# Design review: a minibinder against a Bacillota hemerythrin-like protein

The target was a hemerythrin-like domain-containing protein from Bacillota.

Target sequence: MDWMKNYHEDHKAVLILLAKLEGNILDLKAGLATPNTFVEFQEFGDVIRNVIIPHFKNEEEDIYVRVSDTGIKGREFIDKMLQEHEALYALFDNYLEAVKKKDTGSLVEVSGTLDQVLRHHIIKEEDDLPEFLE

Starting binder sequence: SASASEIASLIRRLLSLPDEDIVPGLRSILRAFADAIDDGELFDDDDDDDDDGGSESFVVAVIRSAAERILENADEKSPETVEAAREILAAL

Co-folded model of the target and the binder:
Amino acid sequence: MDWMKNYHEDHKAVLILLAKLEGNILDLKAGLATPNTFVEFQEFGDVIRNVIIPHFKNEEEDIYVRVSDTGIKGREFIDKMLQEHEALYALFDNYLEAVKKKDTGSLVEVSGTLDQVLRHHIIKEEDDLPEFLE
Amino acid sequence: SASASEIASLIRRLLSLPDEDIVPGLRSILRAFADAIDDGELFDDDDDDDDDGGSESFVVAVIRSAAERILENADEKSPETVEAAREILAAL
């Protein structure tokens, strides 16, 4: 069974979205934002709310339980991954608030942190999940 | 479940809707996904495992969310847009 094939495709889709976000962050930092730039931040916010958060919750109820059940090292890995989910949920809340308020300073800071944390989270799943999956 | 070409077709149906009827938060994302499928970046290898019946890909979930958002605001949309959203959800 190749569990990582489906995750790999999903990770590619998320990385495409993060590349767009990075471009929009650079535009905000440079003072080059247009009304379309803010629409694109809202677009990513909608994906967070309706797709990413449910996807994280499905991981917590399925694959994370499976990996945690493999033994002590699996449990330690999943404890760390759950801590990253909690940090990301907080970042998602801050992101959505910054978009709602159109607070450019907060949006640059939060979206930059979210991009880095989510990207690193994906890399850990790509690198480490296969070691626990048969 | 939908093949890569079927997924791209559903995206393009959403993108063909009037600008005032499509959910503005997802238009550029849907376009990026359609381009990536056309370029072979998404679903370019063997995608038969997409038929596993229990798991929905991230891209399909974005399509579903876009169509559901249209239906949540159906009173503000043309009847043709509402029908398209229903047909898209039925094809997923």
């Amino acid at each position: 069974m190749d569990w990582m094939k489906n995750y790999h495709e999903d990770h590619k889709a998320v990385l495409i979205l993060l590349a767009k976000l990075e471009g929009n962050i650079l535009d905000l930092k440079a003072g080059l934002a247009t009304p379309n730039t803010f629409v694109e931040f809202q677009e990513f916010g909608d994906v967070i709310r309706n797709v990413i958060i449910p996807h994280f919750k499905n991981e917590e109820e399925d694959i994370y339980v499976r990996v945690s059940d493999t033994g002590i090292k699996g449990r330690e890995f999943i404890d760390k991954m759950l801590q990253e989910h909690e940090a990301l949920y907080a970042l998602f809340d801050n992101y959505l608030e910054a978009v709602k308020k159109k607070d450019t300073g907060s949006l640059v800071e939060v979206s930059g942190t979210l991009d880095q944390v989510l990207r690193h989270h994906i890399i850990k799943e790509e690198d480490d999940l296969p070691e626990f999956l048969e | 479940s939908a093949s890569a070409s079927e997924i791209a077709s559903l995206i393009r149906r959403l993108l063909s809707l009037p600008d005032e009827d499509i959910v503005p938060g997802l238009r550029s994302i849907l376009r990026a996904f359609a381009d990536a499928i056309d370029d072979g970046e998404l679903f370019d290898d063997d995608d038969d495992d997409d038929d596993d019946g229990g798991s929905e890909s991230f891209v399909v979930a974005v399509i579903r969310s876009a169509a559901e958002r249209i239906l949540e605001n159906a009173d503000e949309k043309s009847p043709e847009t509402v029908e398209a959203a229903r047909e898209i959800l039925a094809a997923l």

All structures and binding outcomes described here were predicted by computation, and none was measured in an experiment.

## Step 1: p.Leu42Ala

The substitution p.Leu42Ala, in the binder loop between helices 2 and 3, ranked far lower than the starting design, which served as the first baseline. Leu42 had rested against target Lys12, Ala13 and Ile16, whereas the alanine variant could not be placed reliably on the target. A methyl group covers much less of this largely nonpolar patch, so the loop probably lost an anchor. Leucine was retained.

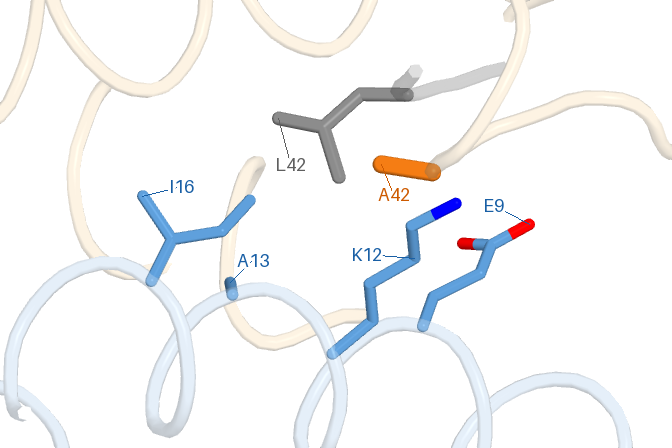
The site of p.Leu42Ala, with the old side chain in gray, the new one in orange, and target Glu9, Lys12, Ala13 and Ile16 in blue. Here and below, any dashes link polar atoms that lie close in one sampled model; the description keeps to bonds found in a majority of the models.

## Step 2: p.Asp49Trp

Predicted binding was greatly reduced by p.Asp49Trp, farther along the same loop. Binder Asp49 had only grazed target Lys5 and Asn6, yet with tryptophan there was no dependable bound arrangement. Removing a negative charge near the lysine, or forcing a large ring into an acidic loop, may have been responsible. The baseline stood.

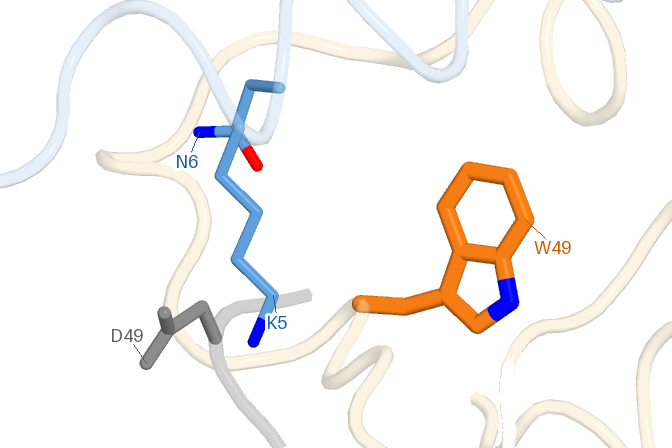
The p.Asp49Trp variant laid onto the earlier design's pose, beside target Lys5 and Asn6.

## Step 3: p.Phe43Leu

With p.Phe43Leu, the design ranked lower. Binder Phe43, also in the loop, had lain against target Glu9 and made a backbone hydrogen bond to it; after the substitution, the binder's position was uncertain. Leucine offers the same backbone groups, which suggested that the flat ring itself helped to seat the loop. The change was dropped.

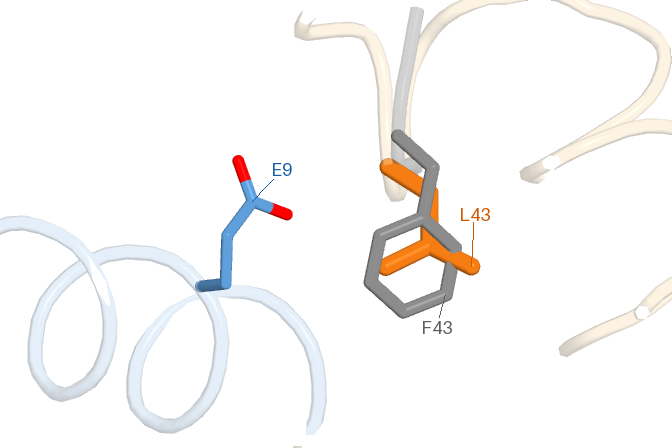
Binder p.Phe43Leu next to target Glu9.

## Step 4: p.Phe33Trp and p.Asp52Leu

Together, p.Phe33Trp in helix 2 and p.Asp52Leu in the loop ranked far lower than the baseline. Binder Phe33 had covered target Ala13, Ile16 and Leu17, while binder Asp52 had only brushed target Asn6. The variant gave no trustworthy complex. The larger indole may have crowded the hydrophobic patch, but the loss of a loop charge could also have mattered, and neither change was tried alone. Both were discarded.

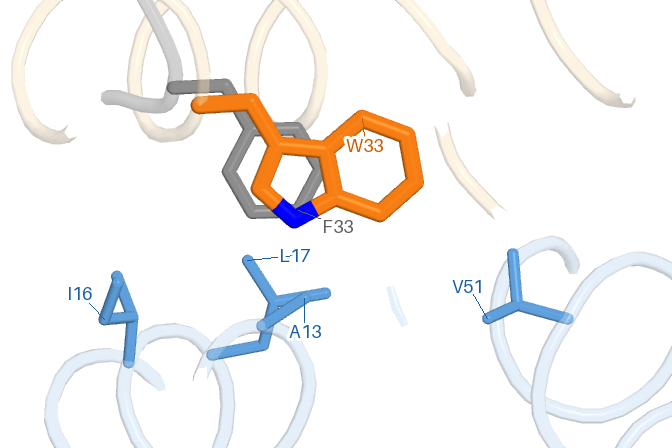
Binder p.Phe33Trp with target Ala13, Ile16, Leu17 and Val51.

## Step 5: p.Ala36Ile

The helix 2 substitution p.Ala36Ile sharply reduced predicted binding. Binder Ala36 had made marginal contact with target Ile16, and the isoleucine variant had no well-defined binding mode. Since binder Phe33 and Leu42 already leaned on that target residue, there may have been too little room for a branched side chain. Alanine stayed.

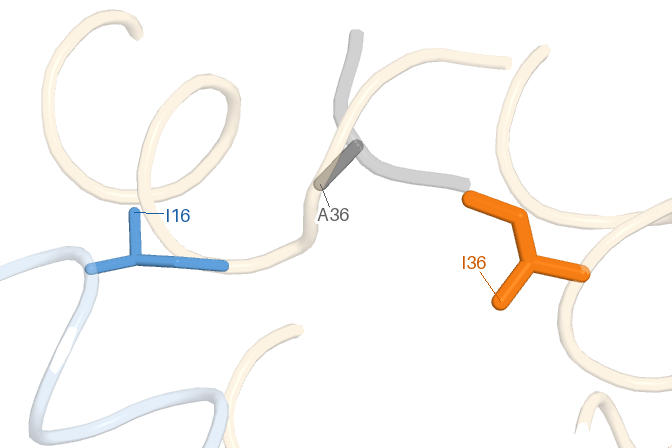
The p.Ala36Ile variant superimposed on the earlier design's pose, near target Ile16.

## Step 6: p.Ser9Ala

The design carrying p.Ser9Ala, in helix 1, ranked higher and became the baseline. Neither serine nor alanine made a persistent contact with the target. Elsewhere, however, new packing appeared between binder Val23 and target Val39, binder Pro24 and target Asn36, and binder Arg69 and target Asp46. Alanine favors helices more than serine does and might have steadied the fold, although the contacts at position 9 did not explain the gain.

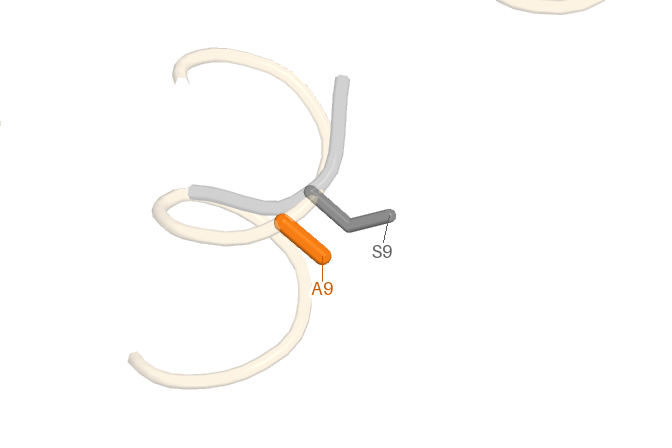
Binder p.Ser9Ala, with no target residue close enough to be drawn.

## Step 7: p.Val23Asn

Predicted binding was greatly improved by p.Val23Asn, in the loop just before helix 2. Valine had sat against target Val39. Asparagine preserved that contact and added a hydrogen bond to target Glu43. An amide of similar size, able to donate a hydrogen bond to a carboxylate, plausibly suited this boundary between nonpolar and acidic surface. The substitution joined p.Ser9Ala in the baseline.

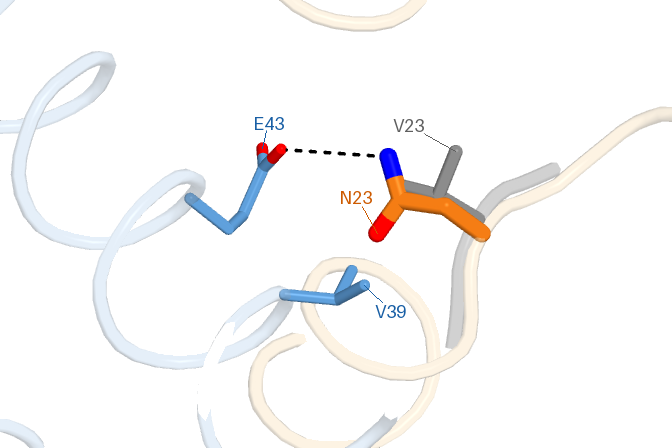
Binder p.Val23Asn beside target Val39 and Glu43.

## Step 8: p.Phe43Tyr

Introducing p.Phe43Tyr left predicted binding essentially unchanged. Like phenylalanine, binder Tyr43 lay against target Glu9 and made the backbone hydrogen bond to it. Set beside the leucine result, this suggested that the six-membered aromatic ring was the useful feature and the hydroxyl added little. The baseline kept Phe43.

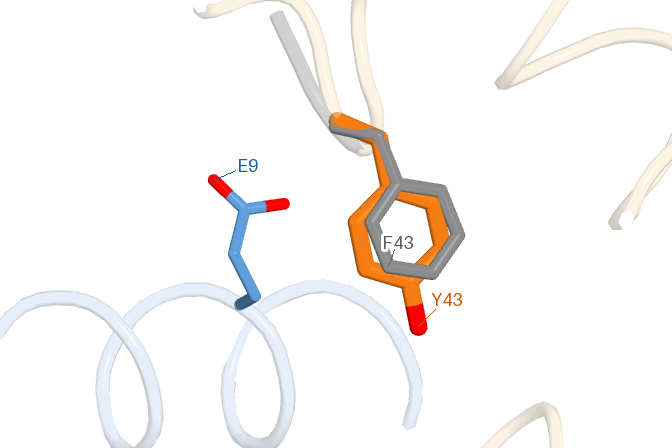
Binder p.Phe43Tyr with target Glu9.

## Step 9: p.Ser65Phe and p.Ile70Leu

A pair of helix 3 substitutions, p.Ser65Phe and p.Ile70Leu, ranked higher than the baseline. Binder Ser65 had hydrogen-bonded to target Asn50, whereas Phe65 spread across target Asp46 and Asn50. Binder position 70 had no lasting target contact before or after. Packing was lost between binder Ile29 and target Glu43, and between binder Ala61 and target Val51.

The ring's broader coverage may have outweighed these losses, since even polar side chains offer carbon surface to rest on. Leucine might equally have helped the binder's helix, so the credit could not be assigned. Both substitutions were carried forward.

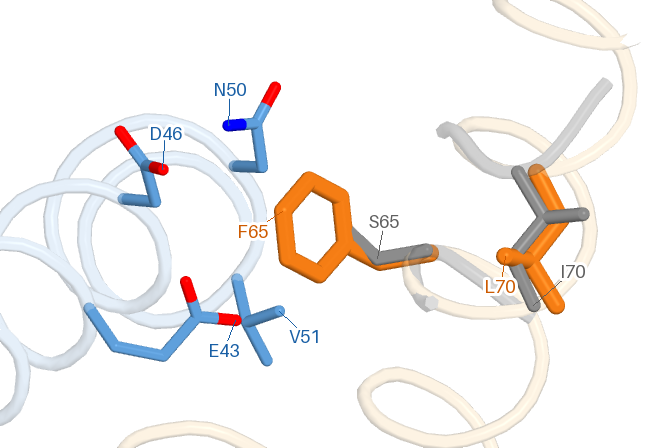
Binder p.Ser65Phe and p.Ile70Leu, with target Glu43, Asp46, Asn50 and Val51.

## Step 10: p.Ala32Trp

A far lower ranking followed p.Ala32Trp in helix 2. Binder Ala32 had just reached target Ile16 and Lys20, and with tryptophan the complex could not be modelled with confidence. As at binder position 36, the light contact may have marked a narrow gap that only a small residue could fit. The substitution was not kept.

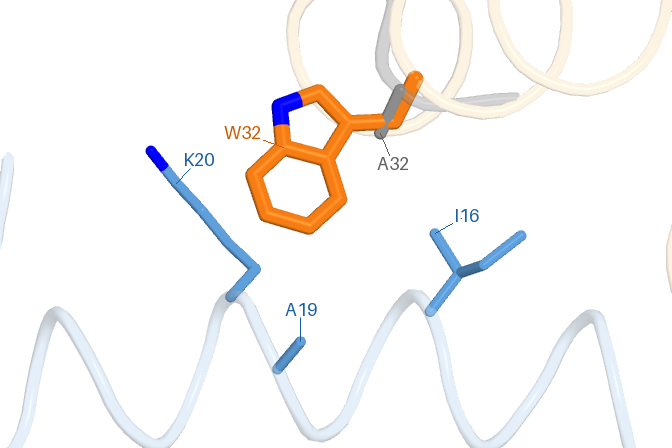
Binder p.Ala32Trp near target Ile16, Ala19 and Lys20.

## Step 11: p.Phe43Tyr

Tried again on the baseline that now included Phe65 and Leu70, p.Phe43Tyr ranked about level with it. Both the packing and the backbone hydrogen bond to target Glu9 persisted. The helix 3 changes had apparently created no use for the hydroxyl, and Phe43 remained.

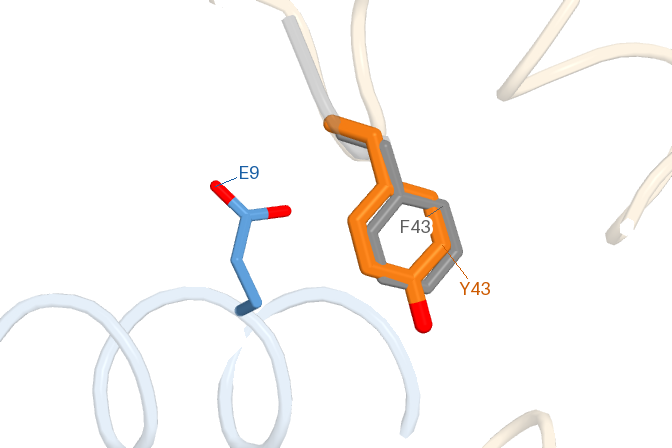
Binder p.Phe43Tyr on the later baseline, next to target Glu9.

## Step 12: p.Leu42Phe and p.Arg69Gln

Combining p.Leu42Phe in the loop with p.Arg69Gln in helix 3 reduced predicted binding by a large margin. Binder Leu42 had fitted against target Lys12, Ala13 and Ile16, and binder Arg69 had formed salt bridges with target Glu43 and Asp46. No reliable placement emerged for the variant.

Glutamine lacks the charge for those salt bridges, and phenylalanine may have been the wrong shape for a site where alanine had seemed too small. Either or both could have caused the drop, and neither was adopted.

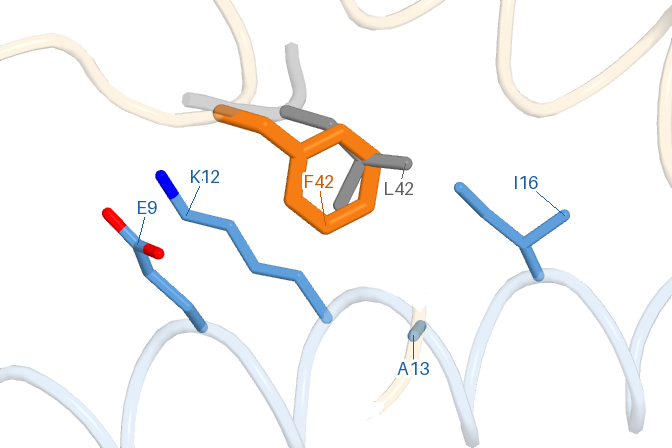
Binder p.Leu42Phe with target Glu9, Lys12, Ala13 and Ile16.

## Step 13: p.Gly54Glu and p.Ala61Gly

The ranking scarcely moved with p.Gly54Glu in the loop and p.Ala61Gly in helix 3. Binder position 54 had no consistent target contact in either form, and position 61 only skimmed target Val51 as alanine or glycine. Both seemed peripheral in this baseline, though opposing effects could have cancelled. The pair was left out.

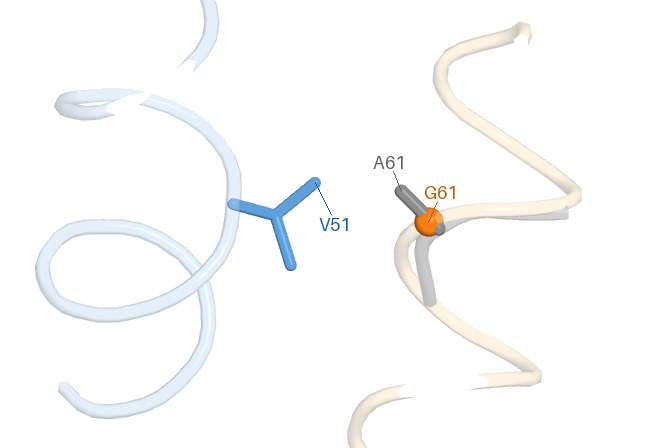
Binder p.Ala61Gly beside target Val51.

## Step 14: p.Gly25Tyr

The variant with p.Gly25Tyr, near the start of helix 2, ranked far lower. Binder Gly25 had lightly approached target Val39, Glu40 and Glu43. Tyrosine pressed against target Lys20, Glu40, Glu43 and Phe44, and hydrogen-bonded to the backbone of target Leu17.

Meanwhile, binder Asn23 shifted its packing from target Val39 to Glu43, binder Leu26 lost its contact with target Glu43, and binder Asp44 lost its salt bridge with target Lys12. The ring probably acted as a wedge, gaining contacts of its own while disturbing the wider fit. Glycine was retained.

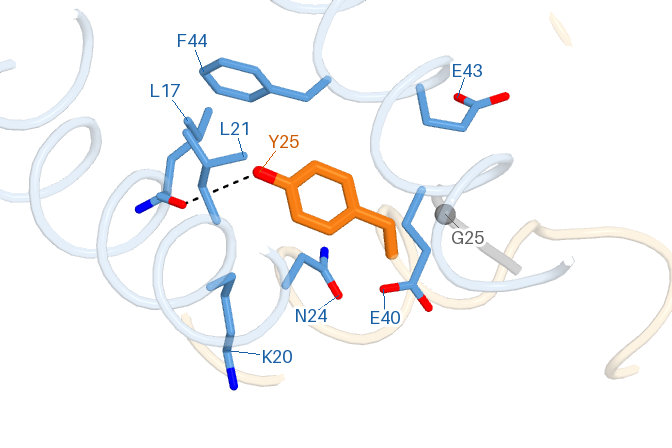
Binder p.Gly25Tyr among target Leu17, Lys20, Leu21, Asn24, Glu40, Glu43 and Phe44.

## Step 15: p.Leu26Met

Predicted binding was about the same after p.Leu26Met in helix 2. Both side chains rested on target Glu43. Methionine is nonpolar and similar in volume to leucine, so it presumably supplied an equivalent surface. The baseline kept Leu26.

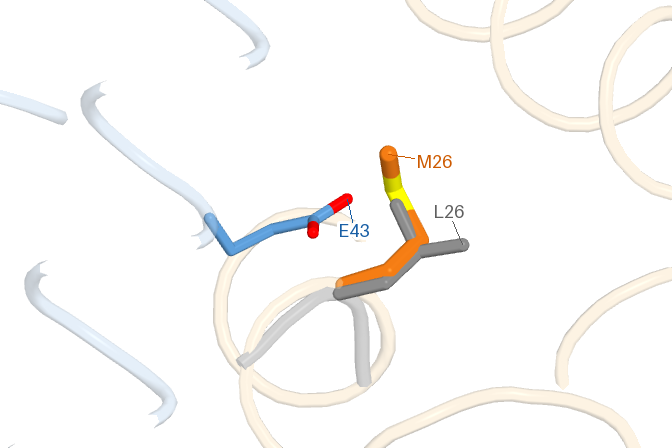
Binder p.Leu26Met next to target Glu43.

## Step 16: p.Phe43His

The loop substitution p.Phe43His ranked lower than the baseline. Histidine kept the backbone hydrogen bond to target Glu9 but no longer packed against it. The salt bridge from binder Asp44 to target Lys12 also disappeared, although binder Ile29 regained contact with target Glu43. A smaller, more polar ring apparently supported the loop less well than phenylalanine or tyrosine, and the change was not adopted.

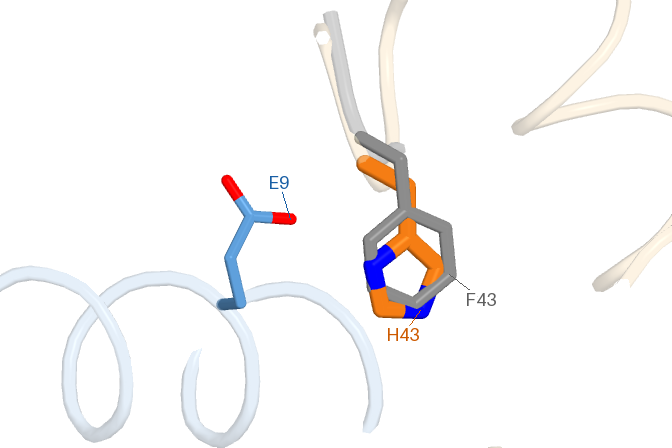
Binder p.Phe43His beside target Glu9.

## The final design

The best design was the baseline set in step 9, carrying p.Ser9Ala, p.Val23Asn, p.Ser65Phe and p.Ile70Leu. It ranked far higher than the starting design, and its interface was predicted with confidence.

Final binder sequence: SASASEIAALIRRLLSLPDEDINPGLRSILRAFADAIDDGELFDDDDDDDDDGGSESFVVAVIRFAAERLLENADEKSPETVEAAREILAAL

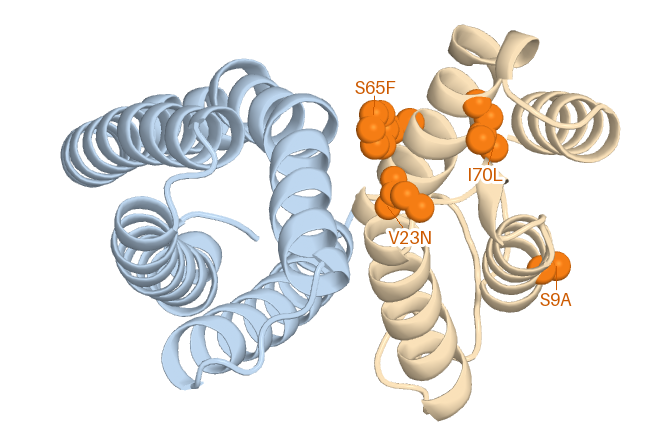
The whole final complex, with the target in pale blue, the binder in pale orange and the side chains that differ from the start as orange spheres.

## What this target wants from a binder

The predictions favored a hydrophobic center over target Ala13, Ile16 and Leu17, supplied by binder Ile29, Phe33, Leu42 and Phe58. Phe58 also reached target Asp10, Val14, Val47, Val51 and Ile52, with binder Val62 alongside on Val51. Positions 29, 58 and 62 were never varied, so their importance was inferred from contacts alone. In the binder loop, the preferred side chains were leucine at 42 and phenylalanine or tyrosine at 43.

Around that center, the predictions favored complementary polar groups. The clearest gain came from binder Asn23, which hydrogen-bonded to target Glu43. In the final model, binder Arg69 paired with target Glu43 and Asp46, binder Asp44 and Asp49 with target Lys12 and Lys5 respectively, and binder Ser28 with target Lys20 and Glu40. On the binder, Ala9 was also favored, as were Phe65 and Leu70 as a pair, while position 26 accepted leucine or methionine.

The main thing to avoid, by these predictions, was bulk at binder Gly25, Ala32, Ala36 and Asp49, where faint contact did not signal a gain to be had from a larger side chain. Alanine at 42 and leucine or histidine at 43 also reduced predicted binding. Trp33 with Leu52, and Phe42 with Gln69, were strongly disfavored as pairs, with their individual effects unresolved.